# Designing a nanobody against an anti-sigma factor antagonist

The target is an anti-sigma factor antagonist from a Hydrogenedentes bacterium, possibly one domain of it.

Target sequence: MSDKPLVSFDVRGAITVGQIEAGSVLDAMNVSQFGAQVGDYVKRNPGLRLLLDFGRVEYLSSAVLTELLRINQACKADGGDLKLCSLNKDIAKVFEITNLDKLFTIYSAPADEAVIKYARSLTIEAEETAWSHVQKDV

Starting nanobody sequence: QVQLVESGGGLVQAEGSLRLSCLVSGDISSFDYMGWYRQAPGKQREFVARIMDEGDIKYADSVRGRFTISKDNSKKTLYLQMGSLQPEDTAVYYCRLIGPRDYWGQGTQVTVSS

This is the structural model for those sequences.
Amino acid sequence: MSDKPLVSFDVRGAITVGQIEAGSVLDAMNVSQFGAQVGDYVKRNPGLRLLLDFGRVEYLSSAVLTELLRINQACKADGGDLKLCSLNKDIAKVFEITNLDKLFTIYSAPADEAVIKYARSLTIEAEETAWSHVQKDV
Amino acid sequence: QVQLVESGGGLVQAEGSLRLSCLVSGDISSFDYMGWYRQAPGKQREFVARIMDEGDIKYADSVRGRFTISKDNSKKTLYLQMGSLQPEDTAVYYCRLIGPRDYWGQGTQVTVSS
């Protein structure tokens, strides 16, 4: 078993960036370790706002798509969220064909820009919640 | 500076329809949030509908199923299709765009007669 992590995590304000370090391939051979590393991090960090950076990933298998859905569910169950960035054209097409692009928020931008967009969405969502609590007809 | 110009408001009978437009002077692709708000006389401004990020759409409960938000990037326009209008929908409707900065339009009046 390799001592190198498949994902490295970097806390960027309210957003945590998970950079996938699995070389160019994320497939059935490493999906269990990938899922375990991300899952353990989500468990240790309630309400995690996770951005997975696919900048080093050249292709991935269907097993990884299933694992991403499981991670997404785990994040949302704990009041957090999962967003993706830096999908290459081939991977983005797989998400489109499978309609997974409708289940995930995917930034086409690199991680540094995607973090800014993610943080802005949190501010907007907080404002939306405040609108619901302050709005009165009395 | 970015300017937002709403149009398409007016007087309409109950159960009628209107389509609001919000024309953006500038590059619409830089905004992560595009939304509609409304304010009835004597009331606080309230959220109506928005598109956020790459297509995350949300509606206020009071308009869900009756209103449809959309955009056309080539025309630099945000739309609100309003159907099954009721007198309680009477308000000034504002568009709002958020990116690096937060922009509001000046509003368009919608009046629904019973």

The site is mainly a helical stretch of the target running from Lys117 to Gln135, with Thr105 and Tyr107 in a nearby loop. It offers positive charge at Lys117 and Arg120, negative charge at Glu125, Glu127 and Glu128, and hydrophobic surface at Ile124 and Trp131. Numbering is sequential along each chain, not by an antibody scheme.

Binding was never measured; every structure and outcome here comes from a predictive model.

## 1. Ser29 in CDR1

The binder's Ser29 has no steady contact with the target. What is the binding verdict on proline in place of Ser29?

Result: Unfavorable, with weaker binding predicted. The variant finds no reliable pose. Proline may restrict the loop's backbone, though no lost contact explains the drop. We keep the starting sequence as the working design.

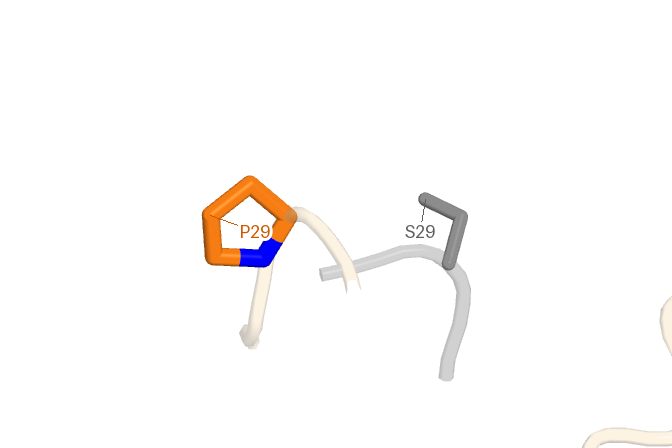
Proline in place of Ser29, overlaid on the earlier pose, with the old side chain gray and the new one orange; target residues, blue in close-ups, are too distant to appear. These views use one predicted model apiece and draw its polar contacts as dashes; the description keeps to bonds found in a majority of the models.

## 2. Tyr33 in CDR1

The binder's Tyr33 rests against the target's Ile124. With methionine in place of Tyr33, is the variant a poorer binder than the working design?

Result: No, it is predicted to bind better, and we carry it forward. Met33 still meets Ile124, and its flexibility may let CDR2 settle: the binder's Asp53 gains a salt bridge to Lys117, Glu54 reaches Tyr107, and Asp56 trades an unfavorable approach to Glu125 for a hydrogen bond to Thr105. The binder's Asp32 loses its salt bridge to Lys117, and Gly99 its hydrogen bond to Arg120.

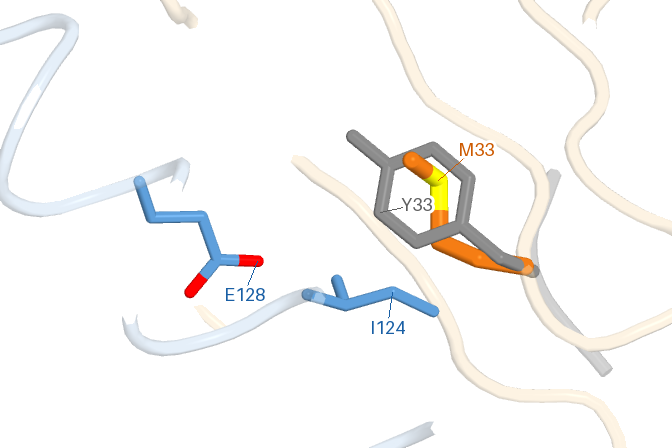
Methionine in place of Tyr33, with the target's Ile124 and Glu128.

## 3. Arg50 in CDR2

The binder's Arg50 lies against the target's Glu128 and forms a salt bridge with it. If we put lysine in place of Arg50, do we lose affinity?

Result: Yes, predicted affinity falls. Lys50 keeps the bridge and also touches Ile124, so the contacts do not explain the loss. Hydrogen-bond geometry may matter more than charge alone. Arg50 stays.

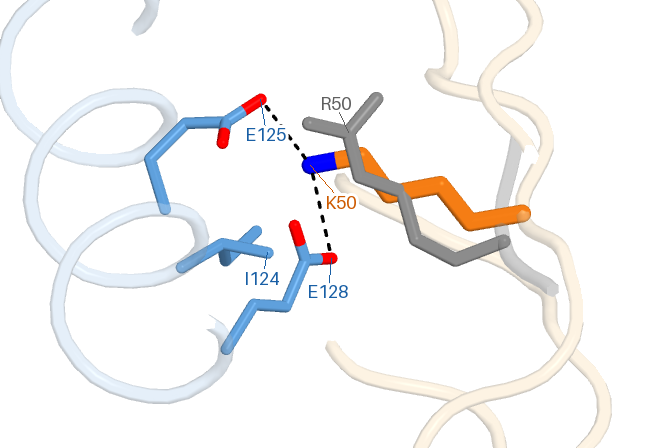
Lysine in place of Arg50, with the target's Ile124, Glu125 and Glu128.

## 4. Ile98 in CDR3

The binder's Ile98 only grazes the target's Ile124 and Glu127. Does leucine in place of Ile98 improve binding, or is it a liability?

Result: It is a large liability in the model, which cannot place the variant confidently. Such light contacts hardly explain this; isoleucine's branching near the backbone may help shape CDR3. We keep Ile98.

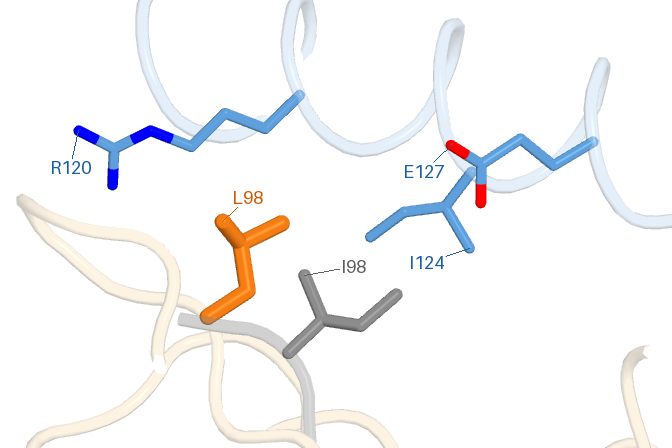
Leucine in place of Ile98, with the target's Arg120, Ile124 and Glu127.

## 5. Arg50 in CDR2

Return to the binder's Arg50, paired with the target's Glu128. Does histidine in place of Arg50 favor or disfavor binding?

Result: Neither; predicted binding is about the same. His50 leans on Glu128 and hydrogen-bonds to it, suggesting that a well-placed polar contact can substitute for the salt bridge. The working design retains arginine.

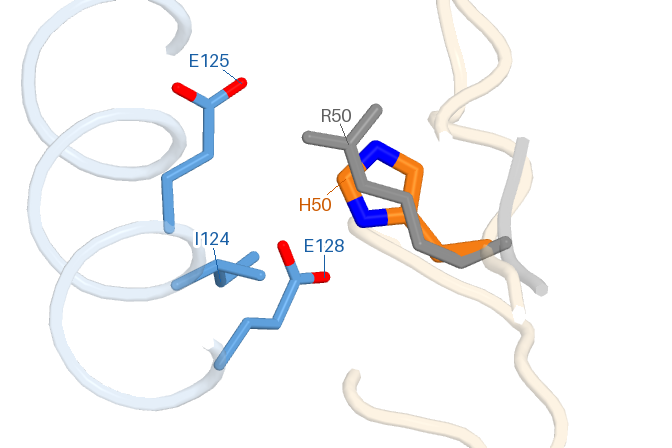
Histidine in place of Arg50, with the target's Ile124, Glu125 and Glu128.

## 6. Asp32 in CDR1

The binder's Asp32 sits against the target's Arg120 in a salt bridge. What is the verdict on glutamate in place of Asp32?

Result: Detrimental to predicted binding. Glu32 makes the same contacts, so they leave the cause open; its extra length may fit less comfortably. Asp32 remains.

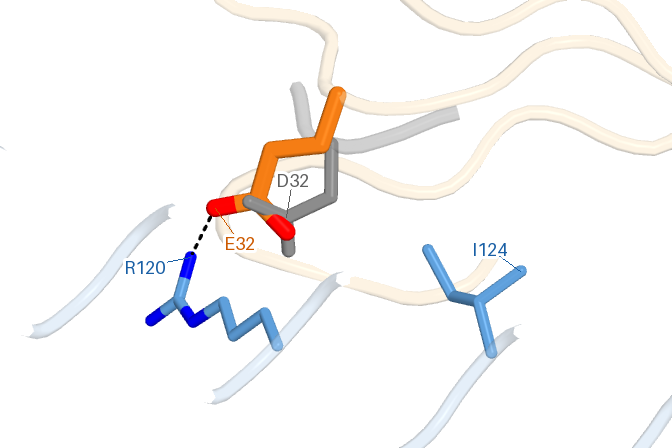
Glutamate in place of Asp32, with the target's Arg120 and Ile124.

## 7. Met52 in CDR2

The binder's Met52 packs against the target's Ser121 and Ile124. How does binding fare with alanine in place of Met52?

Result: Favorably, with stronger binding predicted, and Ala52 joins the working design. It makes no lasting contact itself, but the binder's Asp32 now touches Lys117, Met33 reaches Arg120, and Tyr37 hydrogen-bonds to Glu128. Removing bulk may let the helix seat better, outweighing the lost salt bridges from the binder's Asp53 to Lys117 and Lys58 to Glu128.

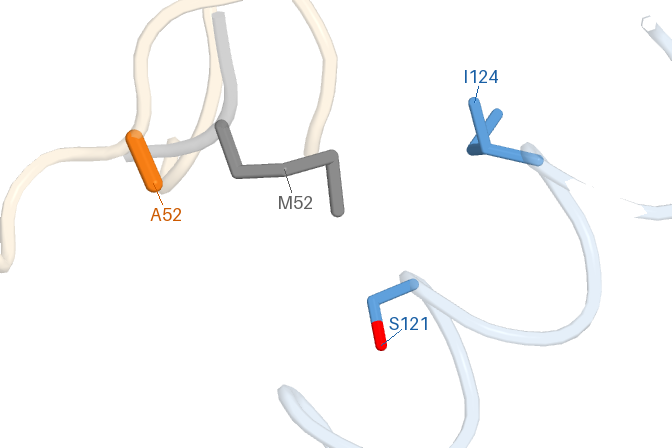
Alanine in place of Met52, with the target's Ser121 and Ile124.

## 8. Gly99 in CDR3

In the working design, the binder's Gly99 again makes a backbone hydrogen bond to the target's Arg120. Does alanine in place of Gly99 give a poorer binder?

Result: Yes, a far poorer one by prediction. Ala99 has no consistent contact, and the binder's Tyr37 stops packing against Glu128. The hydrogen bond may require a backbone shape that glycine adopts most easily. We keep Gly99.

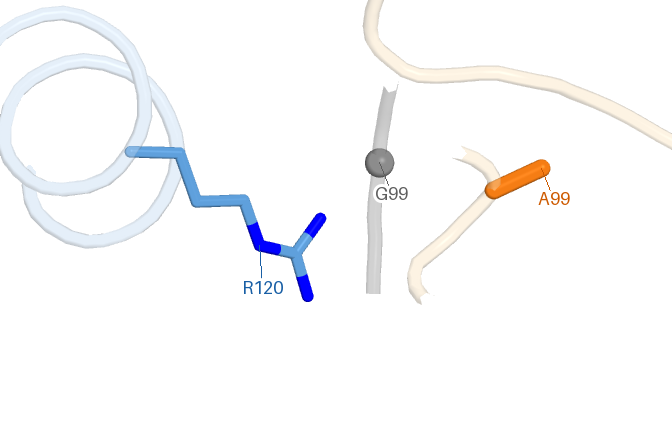
Alanine in place of Gly99, with the target's Arg120.

## 9. Arg96 in CDR3

The binder's Arg96 forms a salt bridge with the target's Glu127. Do we lose affinity with tyrosine in place of Arg96?

Result: Yes, expected affinity falls sharply, and no dependable pose emerges. A neutral ring cannot replace the charge pair, which probably helps anchor CDR3. Arg96 stays.

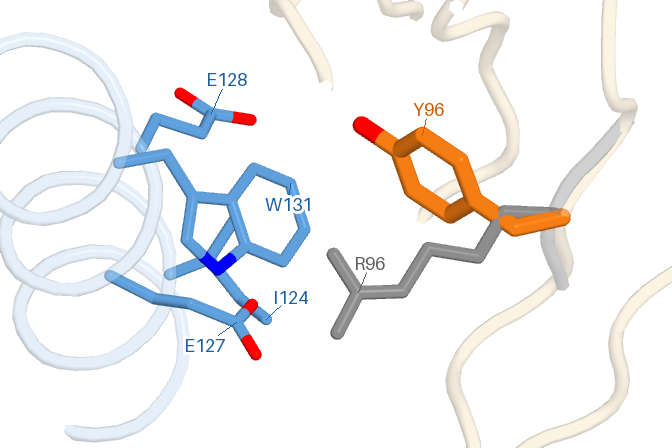
Tyrosine in place of Arg96, overlaid on the earlier pose, with the target's Ile124, Glu127, Glu128 and Trp131.

## 10. Asp32 in CDR1

The binder's Asp32 now touches the target's Lys117 while bridging to Arg120. Is threonine in place of Asp32 an improvement or a liability?

Result: A severe liability for predicted binding. Thr32 touches both residues but offers Arg120 only a hydrogen bond, and a regained bridge from the binder's Asp53 to Lys117 does not compensate. Taken with glutamate, this suggests that both charge and short reach matter. We retain Asp32.

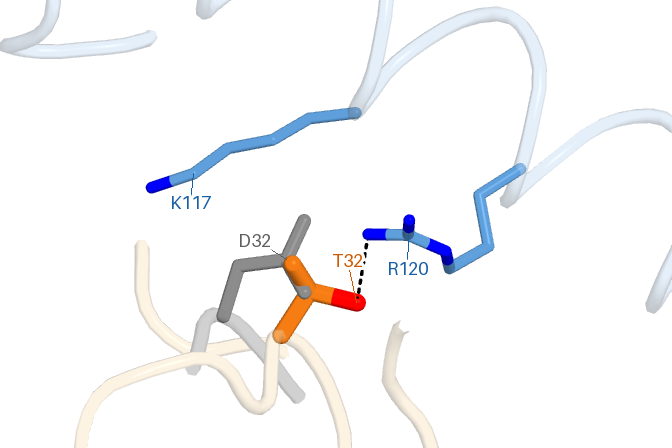
Threonine in place of Asp32, with the target's Lys117 and Arg120.

## 11. Glu54 in CDR2

The binder's Glu54 lies against the target's loop residues Thr105 and Tyr107. Does threonine in place of Glu54 favor or disfavor binding?

Result: It favors binding in the model, and we adopt it. Thr54 keeps both contacts, while the binder's Asp53 recovers its salt bridge to Lys117. A compact, neutral residue probably suits these uncharged partners and eases the crowding of negative charge in CDR2.

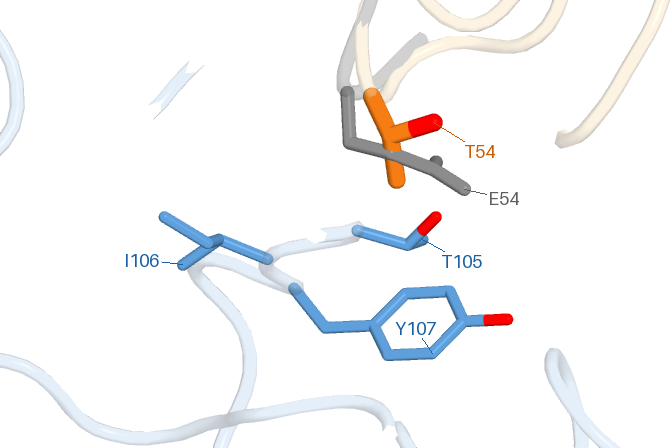
Threonine in place of Glu54, with the target's Thr105, Ile106 and Tyr107.

## 12. Met33 in CDR1

The binder's Met33 now nestles against the target's Arg120 and Ser121. What is the verdict on tyrosine in place of Met33, restoring the original residue?

Result: Detrimental, as computed. Tyr33 touches only Ser121. The binder's Asp32 and Lys58 regain salt bridges, but its Tyr37 and Arg45 lose packing against Glu128 and Trp131, respectively. The rigid ring may shift the helix away from the framework. Met33 stays.

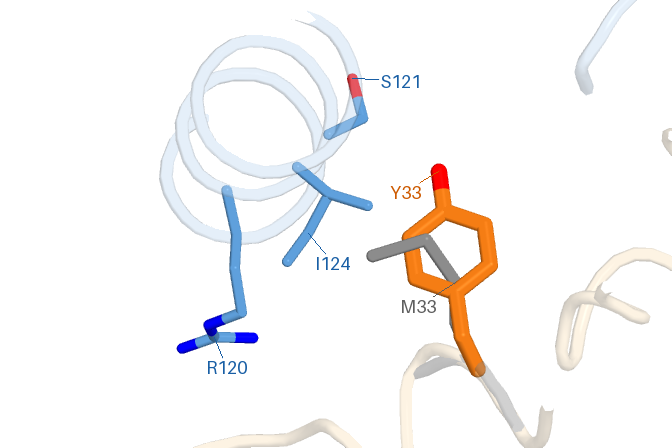
Tyrosine in place of Met33, with the target's Arg120, Ser121 and Ile124.

## 13. Gly99 in CDR3

The binder's Gly99 holds the target's Arg120 through its backbone. What does phenylalanine in place of Gly99 mean for binding?

Result: Much weaker binding is predicted. Phe99 packs against Ile116, Lys117 and Arg120, but the backbone hydrogen bond passes to the binder's Ile98. The binder's Asp32 switches its salt bridge from Arg120 to Lys117, and Arg96 ends up near the like-charged Arg120. The added packing apparently cannot repay this disruption, so Gly99 remains.

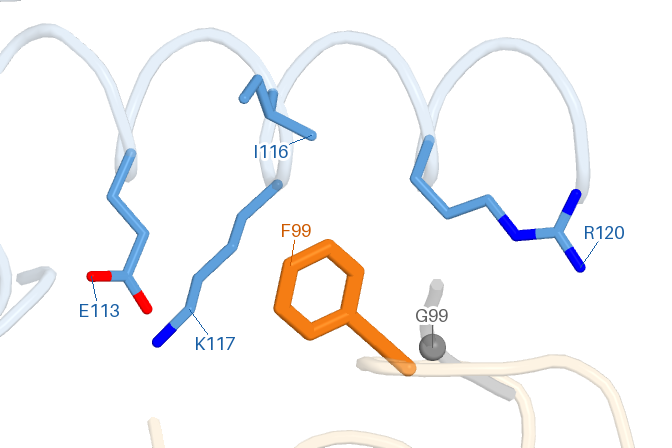
Phenylalanine in place of Gly99, with the target's Glu113, Ile116, Lys117 and Arg120.

## 14. Ile98 in CDR3

The binder's Ile98 now packs against the target's Arg120 and Ile124. Is the variant with threonine in place of Ile98 a poorer binder?

Result: Yes, it is modelled as poorer. Thr98 merely brushes Ile124. Despite new contacts with Lys117 and Trp131, the binder's Met33 leaves Arg120 and Tyr37 loses its hydrogen bond to Glu128. Threonine keeps the branching, but is probably too small and polar. We keep Ile98.

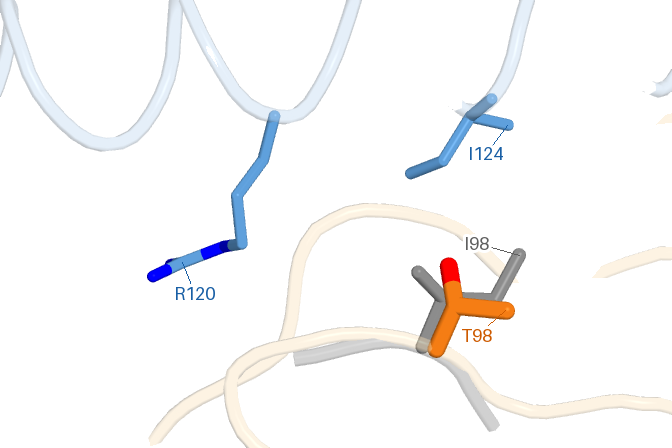
Threonine in place of Ile98, with the target's Arg120 and Ile124.

## 15. Arg50 in CDR2

The binder's Arg50 now touches the target's Ile124 as well as bridging to Glu128. Does leucine in place of Arg50 cost affinity?

Result: Yes, predicted affinity drops steeply, and the pose becomes uncertain. Unlike arginine, lysine or histidine, leucine offers Glu128 no polar partner, which is the likely problem. Arg50 stays.

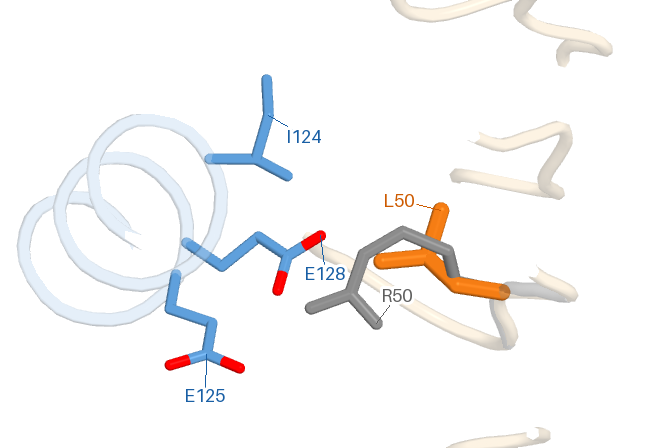
Leucine in place of Arg50, overlaid on the earlier pose, with the target's Ile124, Glu125 and Glu128.

## 16. Gly99 in CDR3

Consider again the binder's Gly99 and its backbone bond to the target's Arg120. Does threonine in place of Gly99 help binding or hinder it?

Result: It is predicted to hinder it. Thr99 only skims Arg120, and the binder's Met33 loses contact with that residue. All three replacements forfeit this position's hydrogen bond, though the contacts do not explain why threonine costs less than alanine. Gly99 is retained.

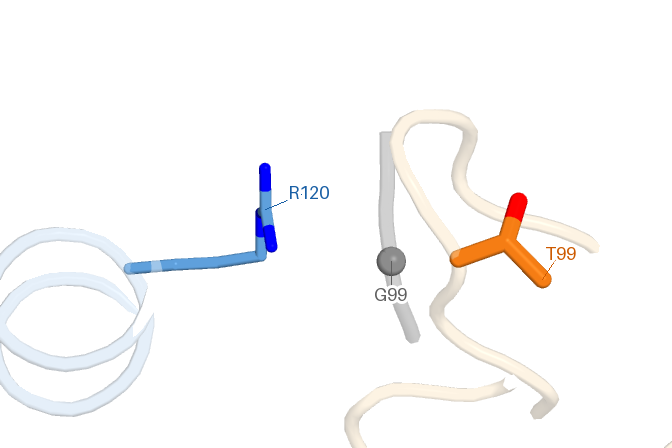
Threonine in place of Gly99, with the target's Arg120.

## What this target wants from a binder

The best design carries three mutations: methionine in place of Tyr33, alanine in place of Met52 and threonine in place of Glu54. It is predicted to bind far better than the start, with a confidently modelled interface.

Final nanobody sequence: QVQLVESGGGLVQAEGSLRLSCLVSGDISSFDMMGWYRQAPGKQREFVARIADTGDIKYADSVRGRFTISKDNSKKTLYLQMGSLQPEDTAVYYCRLIGPRDYWGQGTQVTVSS

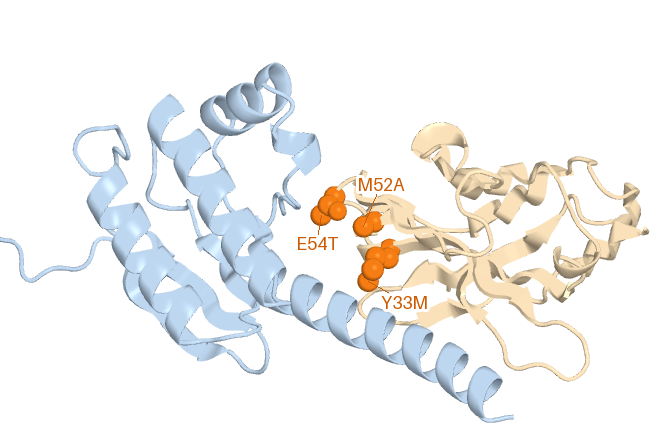
The final complex, with the target pale blue, the binder pale orange and the mutated side chains as orange spheres.

The predictions favor a binder that matches the charges along the helix. The target's Arg120 is best met by a short acid at binder position 32 and glycine at 99. Its Glu127 pairs with the binder's Arg96, its Lys117 with Asp53, and its Glu128 with arginine, or comparably histidine, at 50.

Around these anchors, the predictions favor isoleucine at binder position 98 against the target's Ile124, flexible methionine at 33, small alanine at 52, and neutral threonine at 54 against the target's loop. The binder's framework residues Tyr37, Gln44, Arg45 and Trp104 cover the target's Trp131, though none was varied.

The predictions argue against proline at binder position 29, tyrosine at 33, a side chain at 99, and removing the charge at 32 or 96 or the polarity at 50. Even conservative swaps at 32, 50 and 98 lower predicted binding, so exact fit appears to matter as much as chemical class.